Scientist: The target is a DinB-like domain-containing protein from Chloroflexota: MTTASTNPKVEEILLSVHNSYAELVRLVEGPLTVLDAEKLYVSPTENEWTIMQNLSHTVEFMPYWGNEIEKLVANPGQNFGRTMQDEGRIRAINEHGRDNLTQIKEALPESYARLERVLGSLKDRDLELTGRHIKFGEKSLEWFIAEFVTGHLSDHVDQIKACLAKVE

The starting nanobody, numbered sequentially along its chain, is: QVQLVESGGGLVQAGGSLRLSCAASGFLFGINAMNWFRRAPGKEREFVAAISLFNGRTFYTDSVQGRFTISRDHAKNTVSLQMNSLRPEDTAVYYCAAERDFRGPDADYWGQGTRVTVSA

Co-folded model of the target and the binder:
Amino acid sequence: MTTASTNPKVEEILLSVHNSYAELVRLVEGPLTVLDAEKLYVSPTENEWTIMQNLSHTVEFMPYWGNEIEKLVANPGQNFGRTMQDEGRIRAINEHGRDNLTQIKEALPESYARLERVLGSLKDRDLELTGRHIKFGEKSLEWFIAEFVTGHLSDHVDQIKACLAKVE
Amino acid sequence: QVQLVESGGGLVQAGGSLRLSCAASGFLFGINAMNWFRRAPGKEREFVAAISLFNGRTFYTDSVQGRFTISRDHAKNTVSLQMNSLRPEDTAVYYCAAERDFRGPDADYWGQGTRVTVSA
């Protein structure tokens, strides 16, 4: 029998993010360390990101989406998300795909901690607040978290695993 | 450079169907998604549909949900948009677009567009 929770939806979100984070940690501390280092930067097919691009993007977006969540809760109805010209996004995709595994290991815990702290401050009621995304239109905070946080993390973990399976 | 070429546009009666195709060439690695956008006369370009190249997940703007289907060819860098139950409001230039980041607000690369006109 599970104990009733004050914020069961928020707790589910936190568990999902934690599980994805734990898997990232397992990868960067285990199998990725024994991989030929050049393979961290190989695109396994014409259209796929490299392992390092996935890792770098994940490190960048966790605190970014944490900040966007805080802003939406503080001022509901505003725009949520960034433009294609956002410098942080551009740099994470282009420049930080050249970082090394040590830099990722050092950055990952702080990036996760920022996101976790913001999510942990939410109530289930906050998930009903709405904002507007330039591409997807008006959505609830619950939708934004599912798309840009939990689903986003899970997708990049899956991409890293798929890429690793192809390059090892 | 990535080059995207749309085809399949034309004139169609309301209630009809049309299939757009987007051929991609010169693809750089790191493209994660393909999109269709459209621009009606006098209006801003708007998102229509997207498909993830990683896992095939799709998104649609509300006005086309249930009527349009985005799909990709497994063996090619080709994306299609099947448009059913067309309405005059769907009249627009339709653009194929490619993204490095599936969840980006816009797209990194754009095609030249193909015109779709839906007559009453």

Colleague: All structures and effects on binding here are computed, so treat them as plausible estimates rather than measurements.

Scientist: What happens in the first trial, with F54R in CDR2 and P105S in CDR3?

Colleague: It scores far below the starting design, which stays as our template. Originally, binder Phe54 rests against target Asp158 and Gln159, while binder Pro105 lies along the target loop of Arg82, Thr83 and Met84. The variant has no reliable predicted placement, and either loss of packing could be responsible.

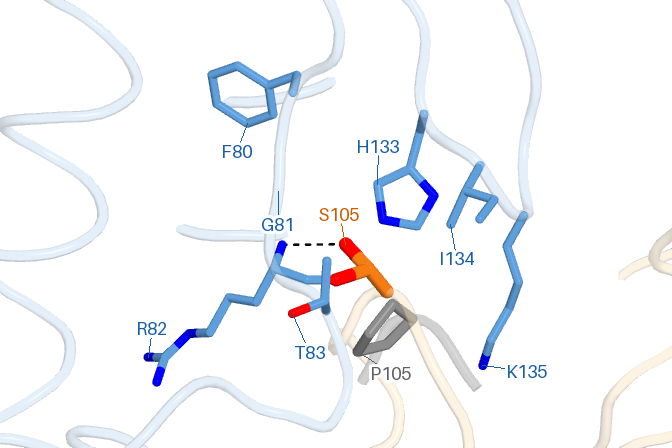
P105S near target Arg82, Thr83 and Ile134, with the old side chain gray, the new one orange and target residues blue. Only one of the repeated predictions is pictured each time, with dashes for its possible hydrogen bonds; only those that persist from model to model count as bonds in the text.

Scientist: And F54R with L28Y in CDR1?

Colleague: That also scores far below the template, with no dependable pose. Binder Leu28 only grazes target Glu46 beforehand. Suspicion falls on the shared F54R, even though arginine might seem suited to target Asp158, but neither trial isolates it.

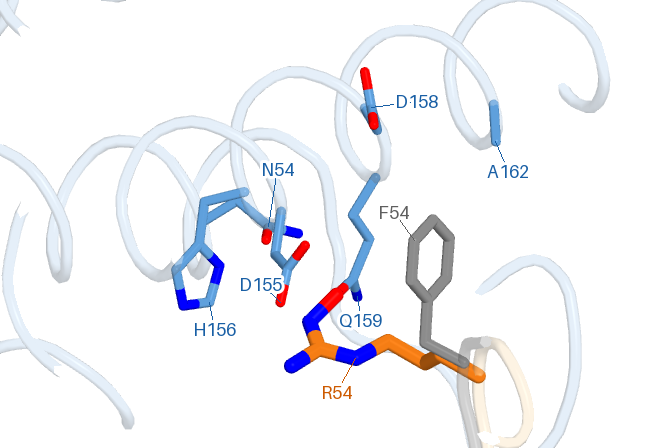
F54R near target Asp155, Asp158 and Gln159.

Scientist: What about D101R and F102Y in CDR3?

Colleague: The pair scores far below the template. Binder Asp101 forms a salt bridge with target Arg89, whereas binder Phe102 hardly reaches target Lys135 and Glu147. Reversing the charge could turn attraction into repulsion, although the variant's placement is too uncertain to show this.

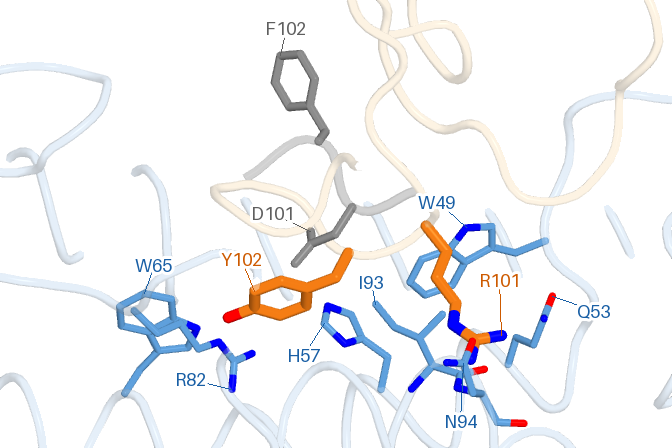
D101R and F102Y laid onto the earlier design's pose, near target Trp49, His57 and Arg82.

Scientist: How do F27R in CDR1 and R57Q in CDR2 fare?

Colleague: They score far below the template and leave the pose unresolved. Binder Phe27 normally leans on target Glu46, and binder Arg57 pairs with target Glu147. Neutral glutamine cannot keep that salt bridge, though losing the aromatic ring may matter too.

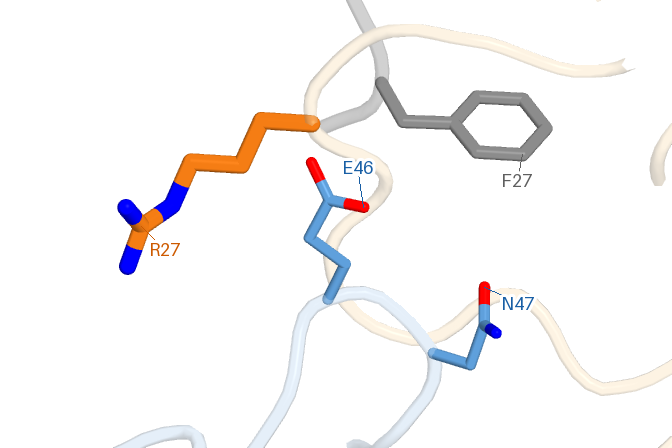
F27R beside target Glu46 and Asn47.

Scientist: Next come F54D and, in CDR3, R103K.

Colleague: This variant scores far below the template, without a trustworthy pose. Binder Arg103 bridges target Glu147 and Asp155, hydrogen-bonds to the Glu147 backbone and lies against Phe148 and His152. Lysine keeps the charge but lacks the flat guanidinium group that may suit this helical surface. Aspartate at binder position 54 could also be repelled by target Asp158.

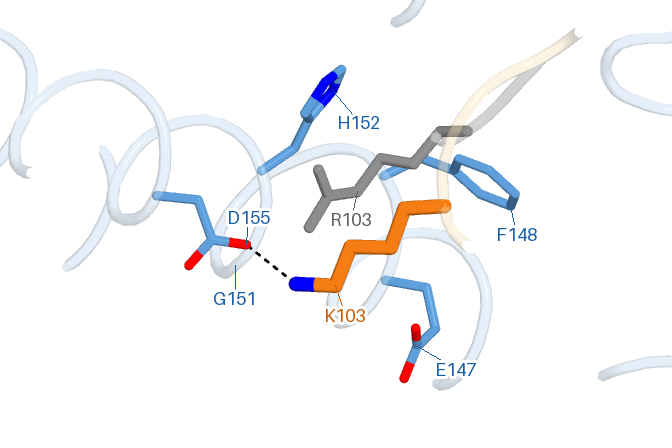
R103K among target Glu147, Phe148, His152 and Asp155.

Scientist: What do R100Y and D108E do in CDR3?

Colleague: They score above the template, and both are carried forward. Binder Arg100 only brushes target Trp49 and Asn94, but its replacement makes a backbone hydrogen bond to Trp49 and packs against Ile93. Binder Asp108 scarcely meets target Met84, whereas the longer glutamate forms a salt bridge with target Arg89. Added packing and reach could both help. Elsewhere, binder Gly104 gains a backbone hydrogen bond to target Lys135, and binder Pro105 leaves target Met84.

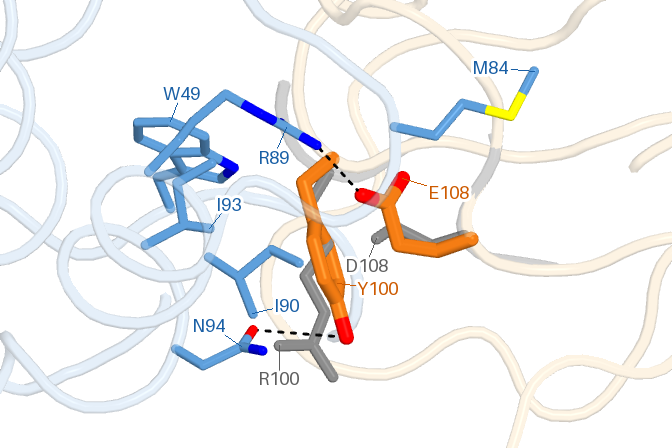
R100Y and D108E with target Trp49, Met84, Arg89 and Ile93.

Scientist: On that new template, what about L28K and F54L?

Colleague: They score about level with it, so neither is kept. Binder Lys28 remains marginal, near target Glu46. Binder Leu54 settles against target Asn47 and Glu48 instead of Asp158 and Gln159, and nearby contacts reshuffle. The new packing may offset the old.

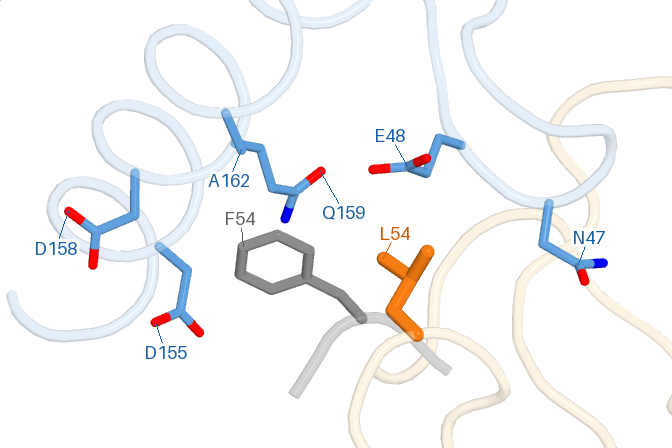
F54L with target Asn47, Glu48, Asp158 and Gln159.

Scientist: And Y100W together with P105M?

Colleague: That scores below the template. Binder Trp100 packs against target Trp49 and Ile93 but lacks the backbone hydrogen bond. Binder Met105 keeps target Arg82 while trading Thr83 and Arg89 for Gln85 and Ile134. Binder Gly30 and Asp106 also lose contacts with target Asn47 and Met84, respectively. Extra bulk or the loss of proline's rigidity may shift the loops.

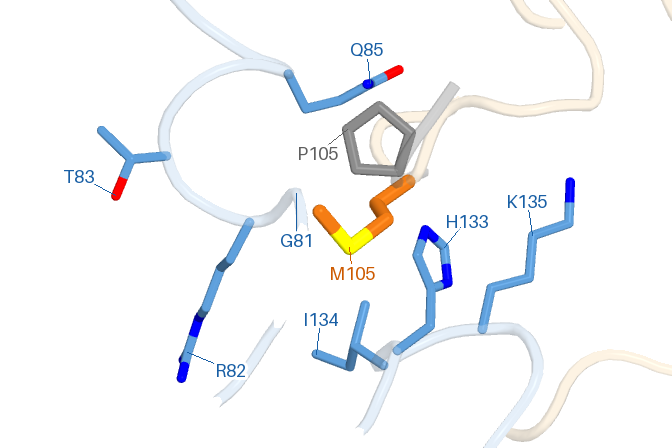
P105M near target Arg82, Gln85 and Ile134.

Scientist: What happens with R103L and the reversion E108D?

Colleague: The design scores far below the template and cannot be placed with confidence. Leucine cannot make arginine's salt bridges to target Glu147 and Asp155, and the shorter aspartate may no longer reach target Arg89.

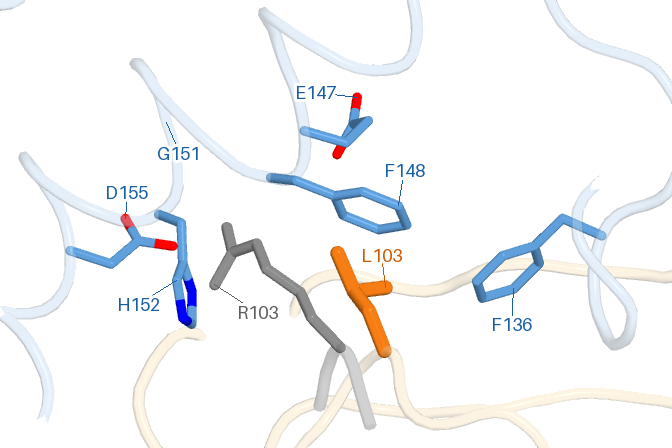
R103L near target Glu147, His152 and Asp155.

Scientist: Suppose R103L comes with E108L instead?

Colleague: Again it scores far below the template, this time with a pose to inspect. Binder Leu103 merely packs against target Phe136 and Glu147, and binder Leu108 finds no lasting partner. The salt bridges from both positions vanish, as does binder Phe102's backbone hydrogen bond to target Lys135. A new hydrogen bond from binder Asn55 to target Asp155 apparently cannot compensate.

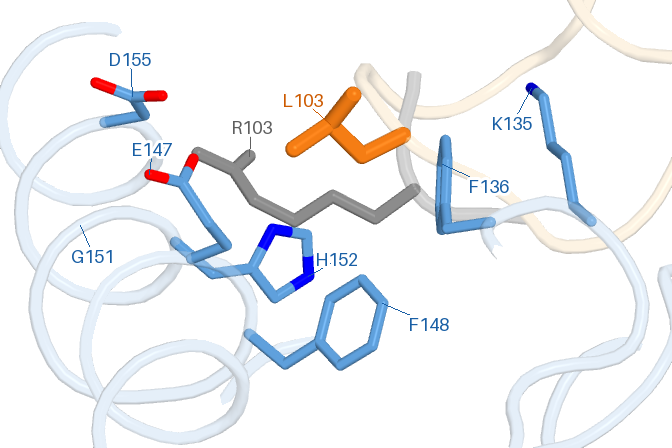
R103L with target Lys135, Phe136 and Glu147.

Scientist: How about F29S in CDR1 and D106G in CDR3?

Colleague: This pair scores above the template and becomes the new one. Binder Ser29 gives up phenylalanine's packing against target Ser43 and the backbone hydrogen bond with Glu46. Binder Gly106 leaves target Met84, which binder Pro105 regains. Binder Phe54 also loses target Asp158, and binder Gly104 its bond to target Lys135. These are mostly losses, so the contacts don't explain the gain.

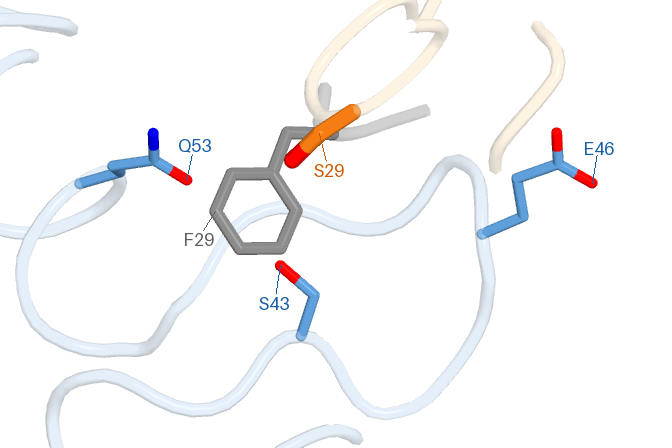
F29S near target Ser43, Glu46 and Gln53.

Scientist: What follows from G30F in CDR1 and A50W in CDR2?

Colleague: They score far below the template, with no convincing placement. Binder Gly30 makes a backbone hydrogen bond to target Trp49, and binder Ala50 just reaches target Lys135. Large rings may not fit at one or both sites.

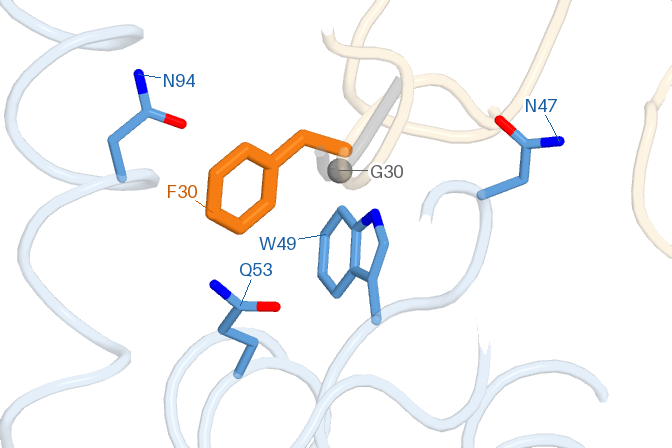
G30F near target Asn47, Trp49 and Gln53.

Scientist: And L28T with R103W?

Colleague: The result scores roughly even with the template, which stays. Binder Thr28 remains peripheral. Binder Trp103 loses the salt bridges but still lies against target Glu147, Phe148, His152 and Asp155, hydrogen-bonding to both the backbone and side chain of Glu147. This suggests that a broad, flat hydrogen-bond donor matters more than charge, which fits the lysine and leucine trials.

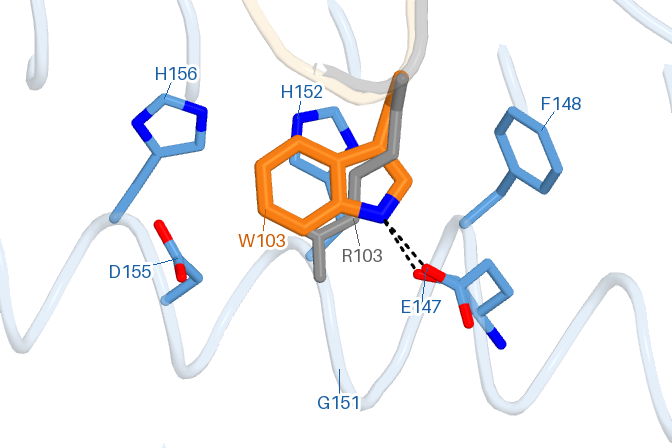
R103W against target Glu147, Phe148, His152 and Asp155.

Scientist: What if L28T accompanies E99D in CDR3?

Colleague: It scores about the same as the template and isn't retained. Binder Thr28 has no consistent contact. Binder Glu99 pairs with target Lys135, whereas the aspartate pairs with target Arg89, so one salt bridge may substitute for the other.

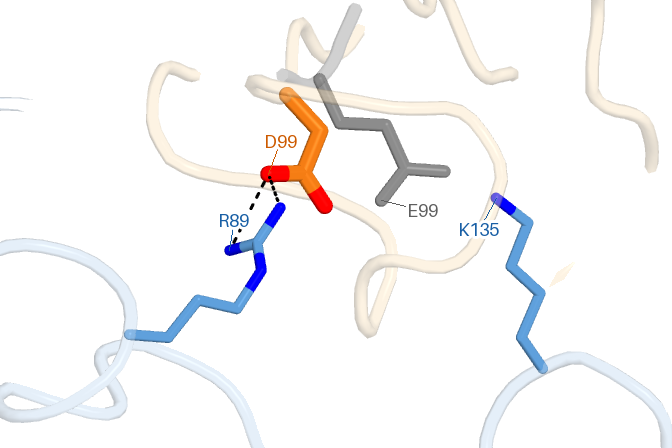
E99D with target Arg89 and Lys135.

Scientist: What about F54H with G104W in CDR3?

Colleague: Those mutations score far below the template, and the pose becomes uncertain. Binder Phe54 rests on target Gln159, while binder Gly104 skims target Arg89, His133 and Lys135. Tryptophan could crowd that space or distort the loop, and the more polar histidine may pack less well.

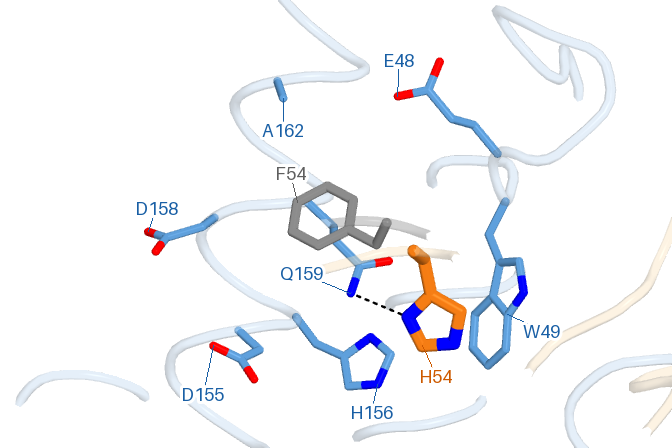
F54H near target Glu48, Asp158 and Gln159.

Scientist: Which design is best overall?

Colleague: The one carrying F29S, R100Y, D106G and D108E: QVQLVESGGGLVQAGGSLRLSCAASGFLSGINAMNWFRRAPGKEREFVAAISLFNGRTFYTDSVQGRFTISRDHAKNTVSLQMNSLRPEDTAVYYCAAEYDFRGPGAEYWGQGTRVTVSA

It scores far above the start, and its predicted interface is moderately confident.

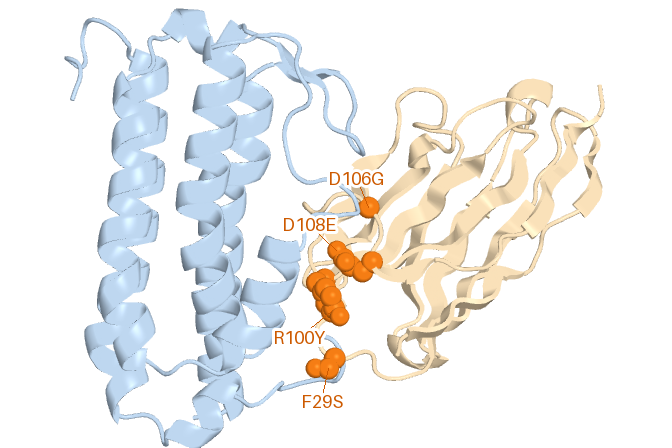
The final complex, with the target pale blue, the binder pale orange and side chains that differ from the start as orange spheres.

Scientist: So what does this target want from a binder?

Colleague: The predictions favor an interface led by CDR3, although paired mutations leave individual contributions uncertain. Binder position 103 suits a flat hydrogen-bond donor, arginine or tryptophan, against target Glu147, Phe148, His152 and Asp155. Binder Tyr100 meets target Trp49, Ile90 and Ile93, and binder Pro105 fits the target loop from Arg82 to Met84. Acidic side chains at binder positions 99 and 108 pair with target Lys135 and Arg89, while binder Asp101 ends up hydrogen-bonded to target His57.

In CDR2, binder Arg57 pairs with target Glu147, and binder Phe59 covers target Phe136 and Trp143. The predictions also favor a hydrophobic residue at binder position 54 and the small pair Ser29 and Gly106. They disfavor designs with charged residues or histidine at 54, arginine at 101, leucine or lysine at 103, or bulky rings at 30, 50 and 104.